# Mutating a minibinder against an ADF-H domain

A methionine on a surface helix, with lysines close by, marks this site on an ADF-H domain-containing protein from Sar. The binder is a 92-residue miniprotein that faces the site with two helices. All structures and binding effects described here come from computation, not from experiment.

Target: MSSGITPTDECVSLFNDMKLKHDRKWIIFKIDDKQIVKEREGDKDATYESFMAALKEVAENEPRYAVVDYHYKTEDGRPQDKLLFIAWSPDTCGVKPKMTYASSKDALLKKLNGVHKALQITESSDLDPKEIESQLK

Starting binder: SEFERILDEENIEEYYRIVSEILDELRREIKDIEQTLSPEEQRETYEEFAEELEQFLNVLERAGVNDREAEEIKRRIREVLEELRRLIKKLQ

Predicted complex (target, then binder):
Amino acid sequence: MSSGITPTDECVSLFNDMKLKHDRKWIIFKIDDKQIVKEREGDKDATYESFMAALKEVAENEPRYAVVDYHYKTEDGRPQDKLLFIAWSPDTCGVKPKMTYASSKDALLKKLNGVHKALQITESSDLDPKEIESQLK
Amino acid sequence: SEFERILDEENIEEYYRIVSEILDELRREIKDIEQTLSPEEQRETYEEFAEELEQFLNVLERAGVNDREAEEIKRRIREVLEELRRLIKKLQ
Repeated sequence: MSSGITPTDECVSLFNDMKLKHDRKWIIFKIDDKQIVKEREGDKDATYESFMAALKEVAENEPRYAVVDYHYKTEDGRPQDKLLFIAWSPDTCGVKPKMTYASSKDALLKKLNGVHKALQITESSDLDPKEIESQLK
Repeated sequence: SEFERILDEENIEEYYRIVSEILDELRREIKDIEQTLSPEEQRETYEEFAEELEQFLNVLERAGVNDREAEEIKRRIREVLEELRRLIKKLQ
């Protein structure tokens, strides 16, 4: 009767702070011992590039989840803010962690109220701002 | 709210694609495990795979999606589960 892997209360609290207080720009989550926990975060001044670098550092060949407060301008110059959920699952990771993260995604995402877009990403080139923004149109 | 849906049309199609790719990879992994791991390690690994596949089924069932593609993915998951259970039984 296992309910599977679930996020800690901290994951939800940190996301809500990010959403409401704008006190951080991104959060990376990992699965640790049957729970989803916070692994890294970028403070309120962090860049999107720092997120991409952190993800590559901790998860080059392993999956992760992330939320990003993504700031960009539309083609006509209007500023936009989108809260993105990213399911990072590089093609180079083993099948078992791929399965675990794919099957646990719902448990985390359903607790993160206010995500504007959820993206499944398997290659680092798909993290480039150009590619991300094409999915936001 | 549309922002809070996790299995909307775009997300559900990506979920199908990811699960289908995992099933293809899993079939290859089962063959590799047979050749590379001890019988005890094989059994433990197959049990872990079976647990994760049951979670995939739970997600699809909770989503309440019954379209043809969802039914096909569920059928494929059940086929692999049956194979894993048979392999686990042989290794007991």

Initially, binder Ile22, Leu26, Phe49, Leu53 and Phe56 surround the target's Met99. Every mutation is in the binder, and each mutant is built on and compared with the current lead, the best design up to that point.

## 1. N11W

Asn11, in the binder's first helix, only grazes target Ala118. The N11W variant is predicted to bind about as well as the starting design, which remains the lead. Tryptophan lies against target Lys105 and Asp106, while binder Gln55 stops packing on target Ser103. A large ring may gain little from such charged neighbors.

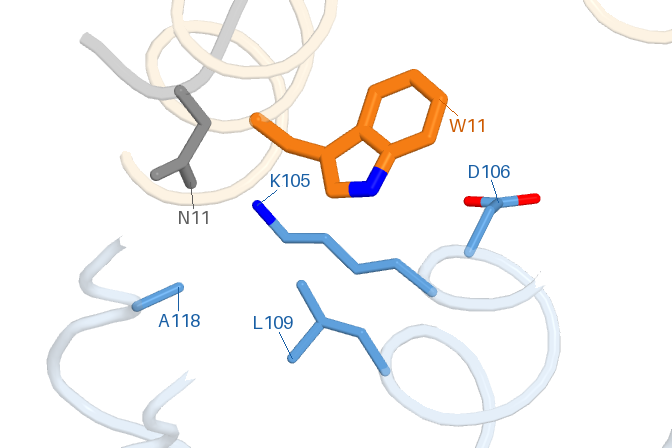
N11W with target Lys105, Asp106, Leu109 and Ala118; in close-ups, the old side chain is gray, the new one orange and target residues blue. Here and below, any dashes link polar atoms that lie close in one sampled model; a bond that most other predictions lack is treated as absent in the text.

## 2. L7E

Leu7, in the binder's N-terminal loop, has no persistent contact with the target. L7E is predicted to enhance affinity and is carried forward. Glutamate lightly brushes the target from Val115 to Ala118. An acid may suit the vicinity of target Lys117, but it forms no salt bridge, so the reason is uncertain.

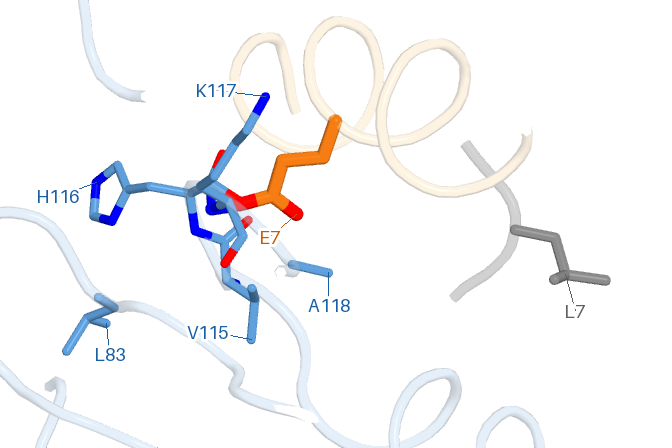
L7E, with the old binder laid onto the new pose, near target Leu83 and Val115 to Ala118.

## 3. I18N/E21K

In the first helix, Ile18 rests on target Gln120 and Glu21 has no lasting contact. The pair appears favorable to predicted binding, and the mutant becomes the lead. Asn18 still rests on Gln120, and Lys21 forms a salt bridge with target Asp91. Replacing a like charge with an opposite one plausibly helps, although the mutations are not tested separately.

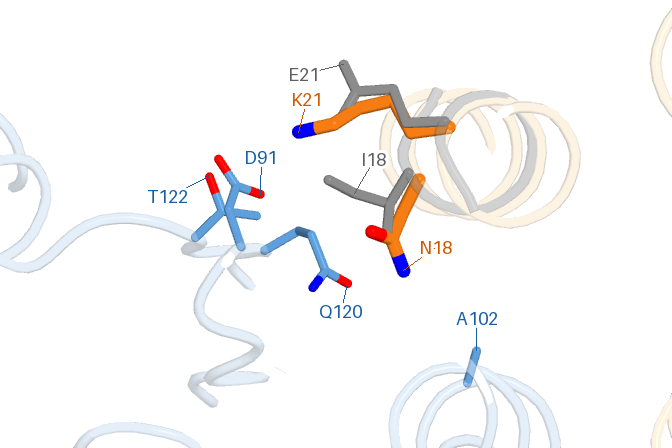
I18N/E21K with target Asp91, Ala102, Gln120 and Thr122.

## 4. Y15F

Tyr15, in the first helix, hydrogen-bonds to the backbone of target Ala102 and packs against Ala102 and Lys105. In the model, Y15F greatly weakens the interface, and it is dropped. Phenylalanine barely reaches Ala102, and binder Asn11 loses contact with target Ala118. Only a hydroxyl has been removed, suggesting that its hydrogen bond holds the ring in place.

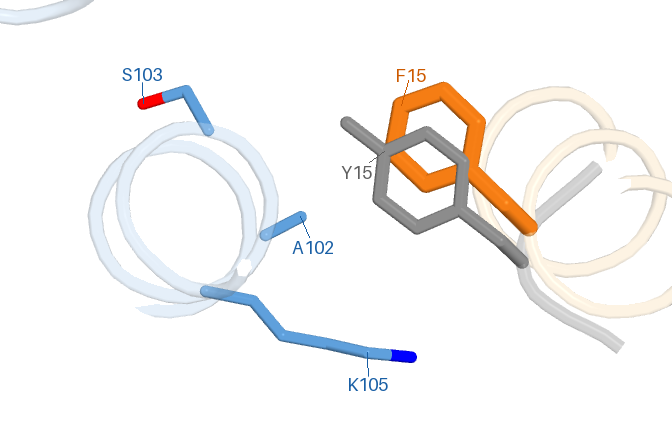
Y15F with target Ala102, Ser103 and Lys105.

## 5. K21G

Lys21 forms the salt bridge to target Asp91. The K21G variant is expected to be less able to bind, so lysine stays. Glycine makes no stable contact, the binder shifts, and its Asn11 and Tyr15 lose packing on target Ala118 and Ala102, respectively. Both the missing charge pair and glycine's low helix propensity could contribute.

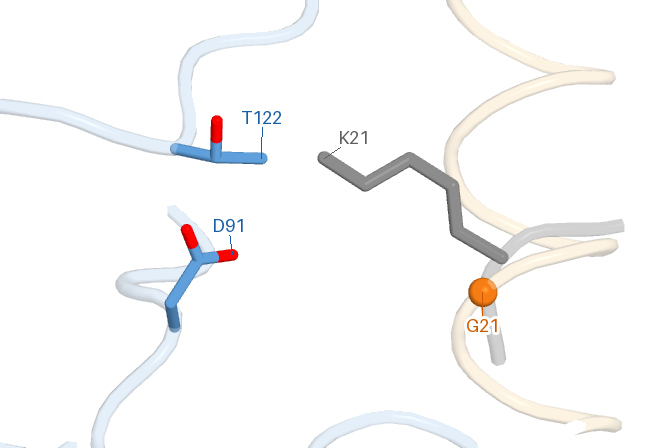
K21G with target Asp91 and Thr122.

## 6. F3T/E52Q

Phe3, in the N-terminal loop, lies against target His116. Glu52, in the second helix, packs on target Lys96 and Met99 and hydrogen-bonds to Thr100. F3T/E52Q is predicted to reduce affinity and is set aside. Gln52 retains these contacts and adds a hydrogen bond to the Lys96 backbone, whereas Thr3 loses its hold. The missing aromatic ring is the likelier cause, though it is not isolated.

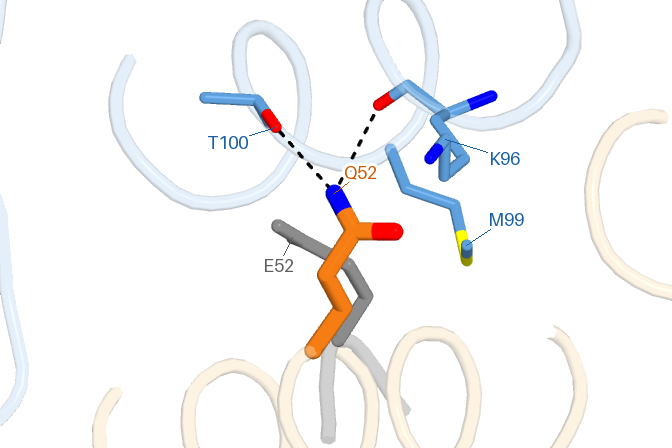
E52Q with target Lys96, Met99 and Thr100.

## 7. L53F/Q55F

In the second helix, Leu53 packs against target Met99, and Gln55 skims target Ser2, Ser3 and Lys34. The combination looks strongly unfavorable to predicted binding, and the lead is unchanged. The model cannot place this mutant reliably, so its contacts are unknown. Crowding near Met99 is possible, but either ring could be responsible.

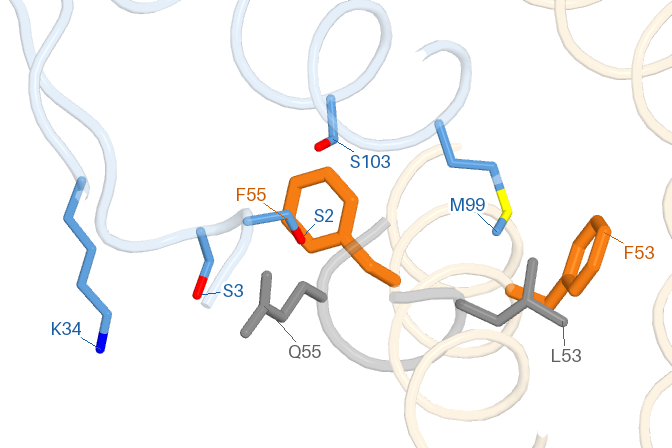
L53F/Q55F with target Ser2, Ser3, Lys34, Met99 and Ser103.

## 8. D32R/D67T

Neither Asp32, in the first helix, nor Asp67, in a loop, keeps contact with the target. The model indicates that D32R/D67T strengthens the interface, and both mutations are kept. The new residues also stay clear of the target. Binder Val59 gains packing on target Ser2, while binder Ile22 loses it on target Met99. These contacts do not explain the gain, which may reflect the acidic binder's reduced negative charge.

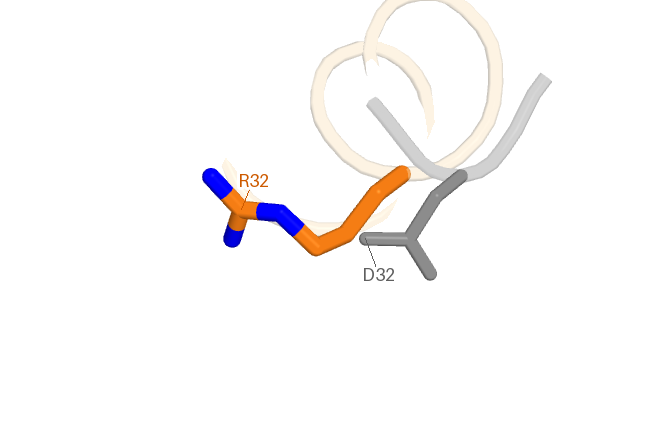
D32R, with no target residue close enough to be drawn.

## 9. K21R/L53Y

Lys21 pairs with target Asp91, and Leu53 rests on target Met99. The K21R/L53Y variant is predicted to be far less able to bind and is discarded. No dependable binding pose emerges. Arginine preserves the charge, and both mutants with an aromatic residue at position 53 have lost their pose, so suspicion falls on the tyrosine, without proof.

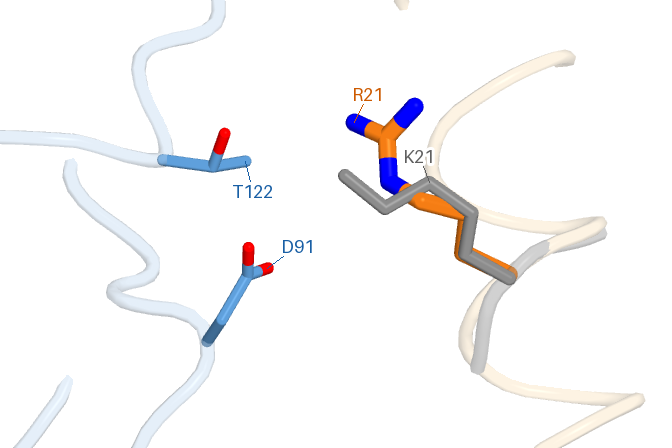
K21R with target Asp91 and Thr122.

## 10. E48D/E52Q

In the second helix, Glu48 forms a salt bridge with target Lys96, while Glu52 packs on target Lys96 and Met99 and hydrogen-bonds to Thr100. E48D/E52Q is predicted to roughly preserve affinity and does not displace the lead. Asp48 maintains the bridge, and Gln52 reproduces the glutamate's contacts. Position 48 apparently accepts a shorter acid, and position 52 seems to need shape and hydrogen bonding more than charge.

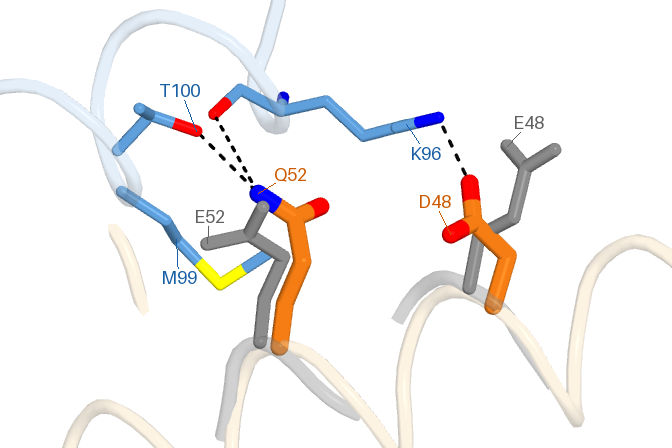
E48D/E52Q with target Lys96, Met99 and Thr100.

## 11. Y15E/E48Y

Tyr15 bonds to the backbone of target Ala102 and packs on Ala102 and Lys105; Glu48 pairs with target Lys96. Together, the mutations appear highly unfavorable to computed binding and are not retained. Glu15 forms a salt bridge with Lys105 but lacks the backbone bond. Tyr48 trades its bridge for packing on Lys96 and a hydrogen bond to target Thr100, which binder Glu52 loses. The new interactions seem to be poor substitutes, though the cost cannot be apportioned.

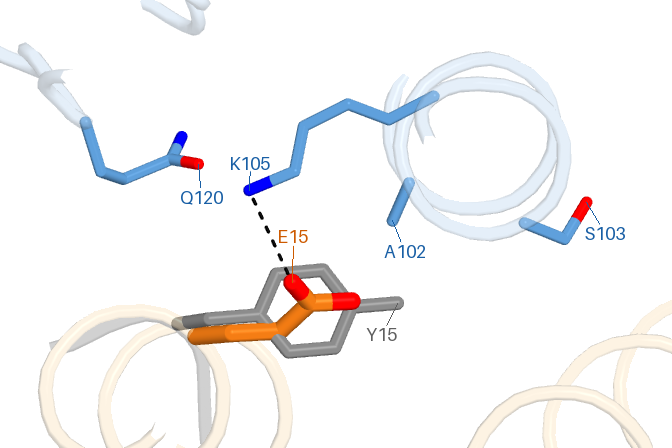
Y15E with target Ala102, Ser103, Lys105 and Gln120.

## 12. Q55V

Gln55 makes only glancing contact with target Ser2 and Ser3. In the model, Q55V leaves the interface about as strong as before, and the lead stands. Valine settles against Ser3, but a small contact with the target's N-terminal loop probably adds little.

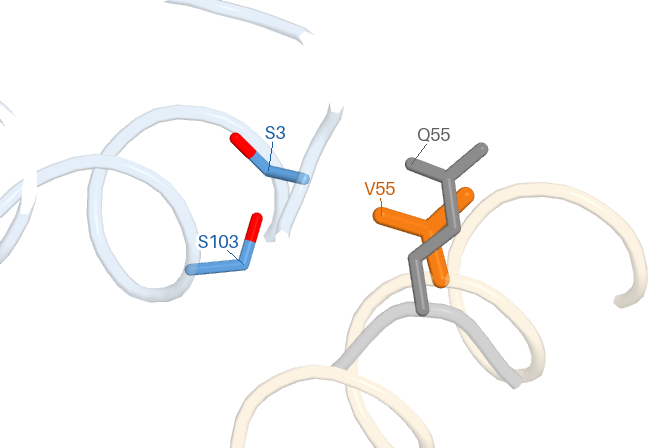
Q55V with target Ser3 and Ser103.

## 13. F56L

Phe56, in the second helix, packs on target Ala102 and Ser103. The F56L variant is predicted to be better able to bind and becomes the lead. Leucine covers the same residues; binder Gln55 now packs on target Ser3, while binder Glu29 leaves target Val95. A smaller hydrophobic side chain may let the helices seat more comfortably against these short target residues.

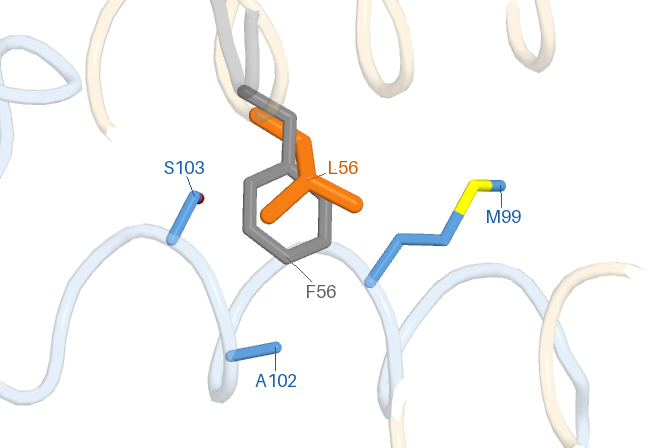
F56L with target Met99, Ala102 and Ser103.

## 14. E52H

Glu52 lies against target Lys96, Met99 and Thr100, hydrogen-bonding to the threonine. E52H is predicted to reduce affinity sharply and is not adopted. Histidine still packs on Met99 and Thr100, but leaves Lys96 and bonds to target Ser103 instead. Binder Leu26 and Leu56 lose contact with target Val95 and Ala102, respectively, although other contacts form. The rigid ring seems unable to reproduce the fit of glutamate or glutamine.

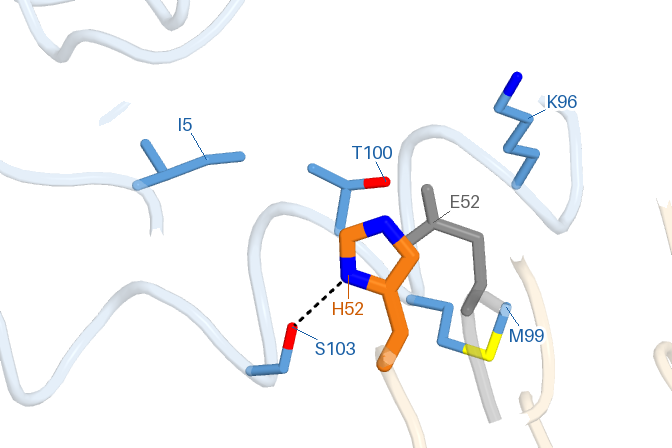
E52H with target Ile5, Lys96, Met99, Thr100 and Ser103.

## 15. L37E/V59I

Leu37, in a loop, has no regular target contact, and Val59, in the second helix, packs on target Ser2 and Ser103. The pair seems unfavorable to predicted binding and is left behind. Glu37 makes no lasting contact either, and Ile59 touches the same serines, so the contacts offer no explanation.

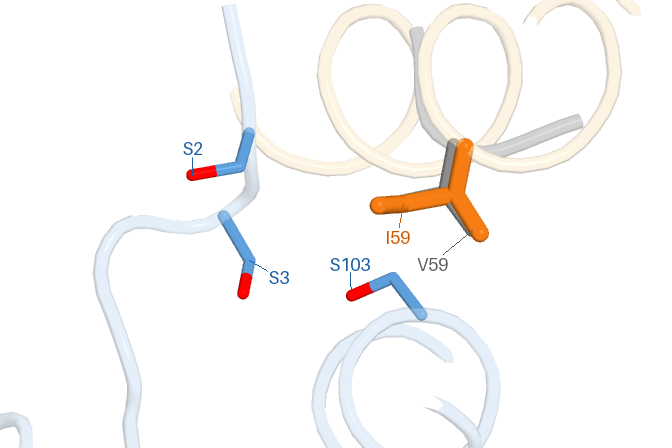
V59I with target Ser2, Ser3 and Ser103.

## 16. T45D/E52H

Thr45, in the second helix, does not consistently touch the target; Glu52 spans target Lys96, Met99 and Thr100. According to the model, T45D/E52H weakens the interface, and the lead is retained. Asp45 gains a salt bridge to Lys96, and His52 hydrogen-bonds to both Thr100 and target Ser103, yet binder Leu26 and Phe49 lose contact with target Val95. The predicted loss is milder than for E52H alone, suggesting partial compensation by Asp45.

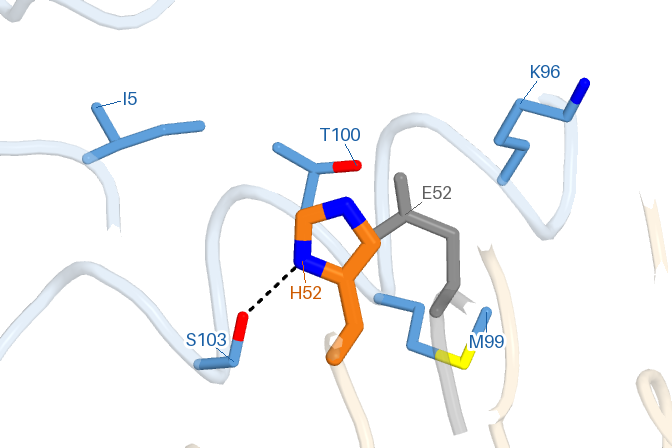
E52H with target Ile5, Lys96, Met99, Thr100 and Ser103.

## 17. E48F

Glu48 is salt-bridged to target Lys96. The E48F variant is expected to be much less able to bind and is dropped. Phenylalanine packs on the lysine but cannot pair with its charge, and binder Glu52 switches its hydrogen bond from target Thr100 to Ser103. Given the tolerated aspartate and the earlier tyrosine mutant, this position appears to call for an acid.

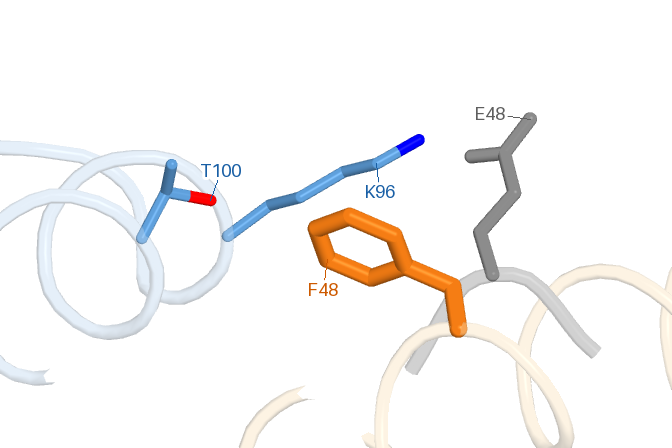
E48F with target Lys96 and Thr100.

## 18. Y16R/E52H

Tyr16, in the first helix, has no sustained target contact, while Glu52 packs on target Lys96, Met99 and Thr100 and bonds to Thr100. Y16R/E52H is predicted to reduce affinity greatly and is not kept. Arg16 finds no partner, and His52 again leaves Lys96 and bonds to target Ser103. The binder shifts, breaking the salt bridge between its Asp8 and target Lys117. Histidine alone could account for a loss this large, leaving the effect of Y16R unresolved.

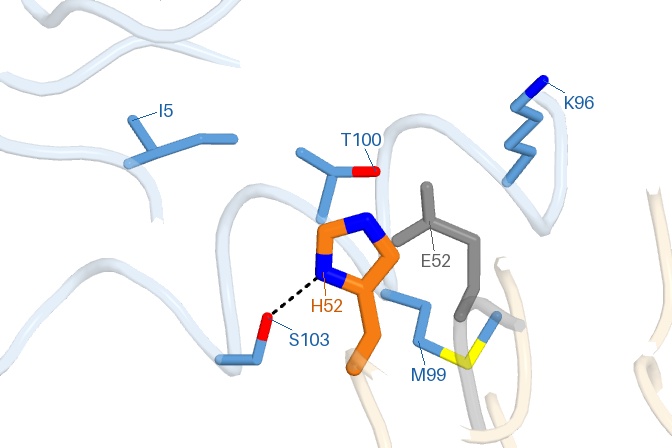
E52H with target Ile5, Lys96, Met99, Thr100 and Ser103.

## 19. Q55V

With Leu56 beside it, Gln55 now packs on target Ser3. Q55V appears inconsequential for predicted binding, so glutamine stays. Valine makes the same contact, which suggests that the amide contributes little here.

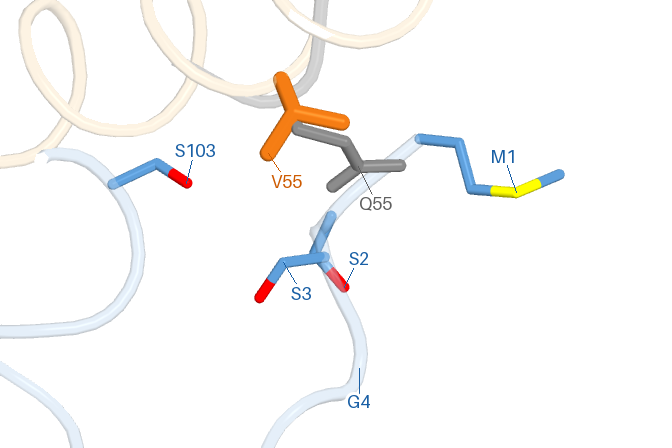
Q55V with target Met1, Ser2, Ser3, Gly4 and Ser103.

## The final design

The best design carries L7E/I18N/E21K/D32R/F56L/D67T. It is predicted to bind far better than the starting design, and its interface is modelled with confidence.

Final binder: SEFERIEDEENIEEYYRNVSKILDELRREIKRIEQTLSPEEQRETYEEFAEELEQLLNVLERAGVNTREAEEIKRRIREVLEELRRLIKKLQ

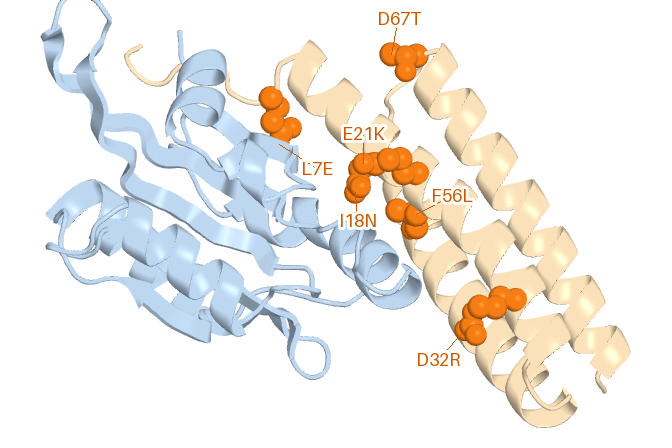
The final complex, with the target pale blue, the binder pale orange and side chains that differ from the start as orange spheres.

## What the target wants from a binder

The predictions favor moderately sized hydrophobic residues along the target's Met99 helix. Binder Leu26 and Leu53 cover Met99, binder Phe49 covers target Val95, and leucine outperforms phenylalanine at binder position 56, opposite target Ala102 and Ser103.

Around this patch, they favor specific polar partners: tyrosine at binder position 15 for the backbone of target Ala102, lysine at 21 for target Asp91, and an acid at 48 for target Lys96. Position 52 suits glutamate, or probably glutamine, lying along Lys96 and bonding to target Thr100. Binder Asp8 and Glu25 also pair with target Lys117 and Lys98, respectively, although neither was mutated. Glutamate is preferred to leucine at binder position 7, while positions 11 and 55 tolerate the single substitutions tried.

The predictions argue against removing the Tyr15 hydroxyl or placing glycine at 21, an aromatic ring at 48 or histidine at 52. Aromatic residues at 53 and the loss of Phe3 also look risky, though that evidence comes only from double mutants.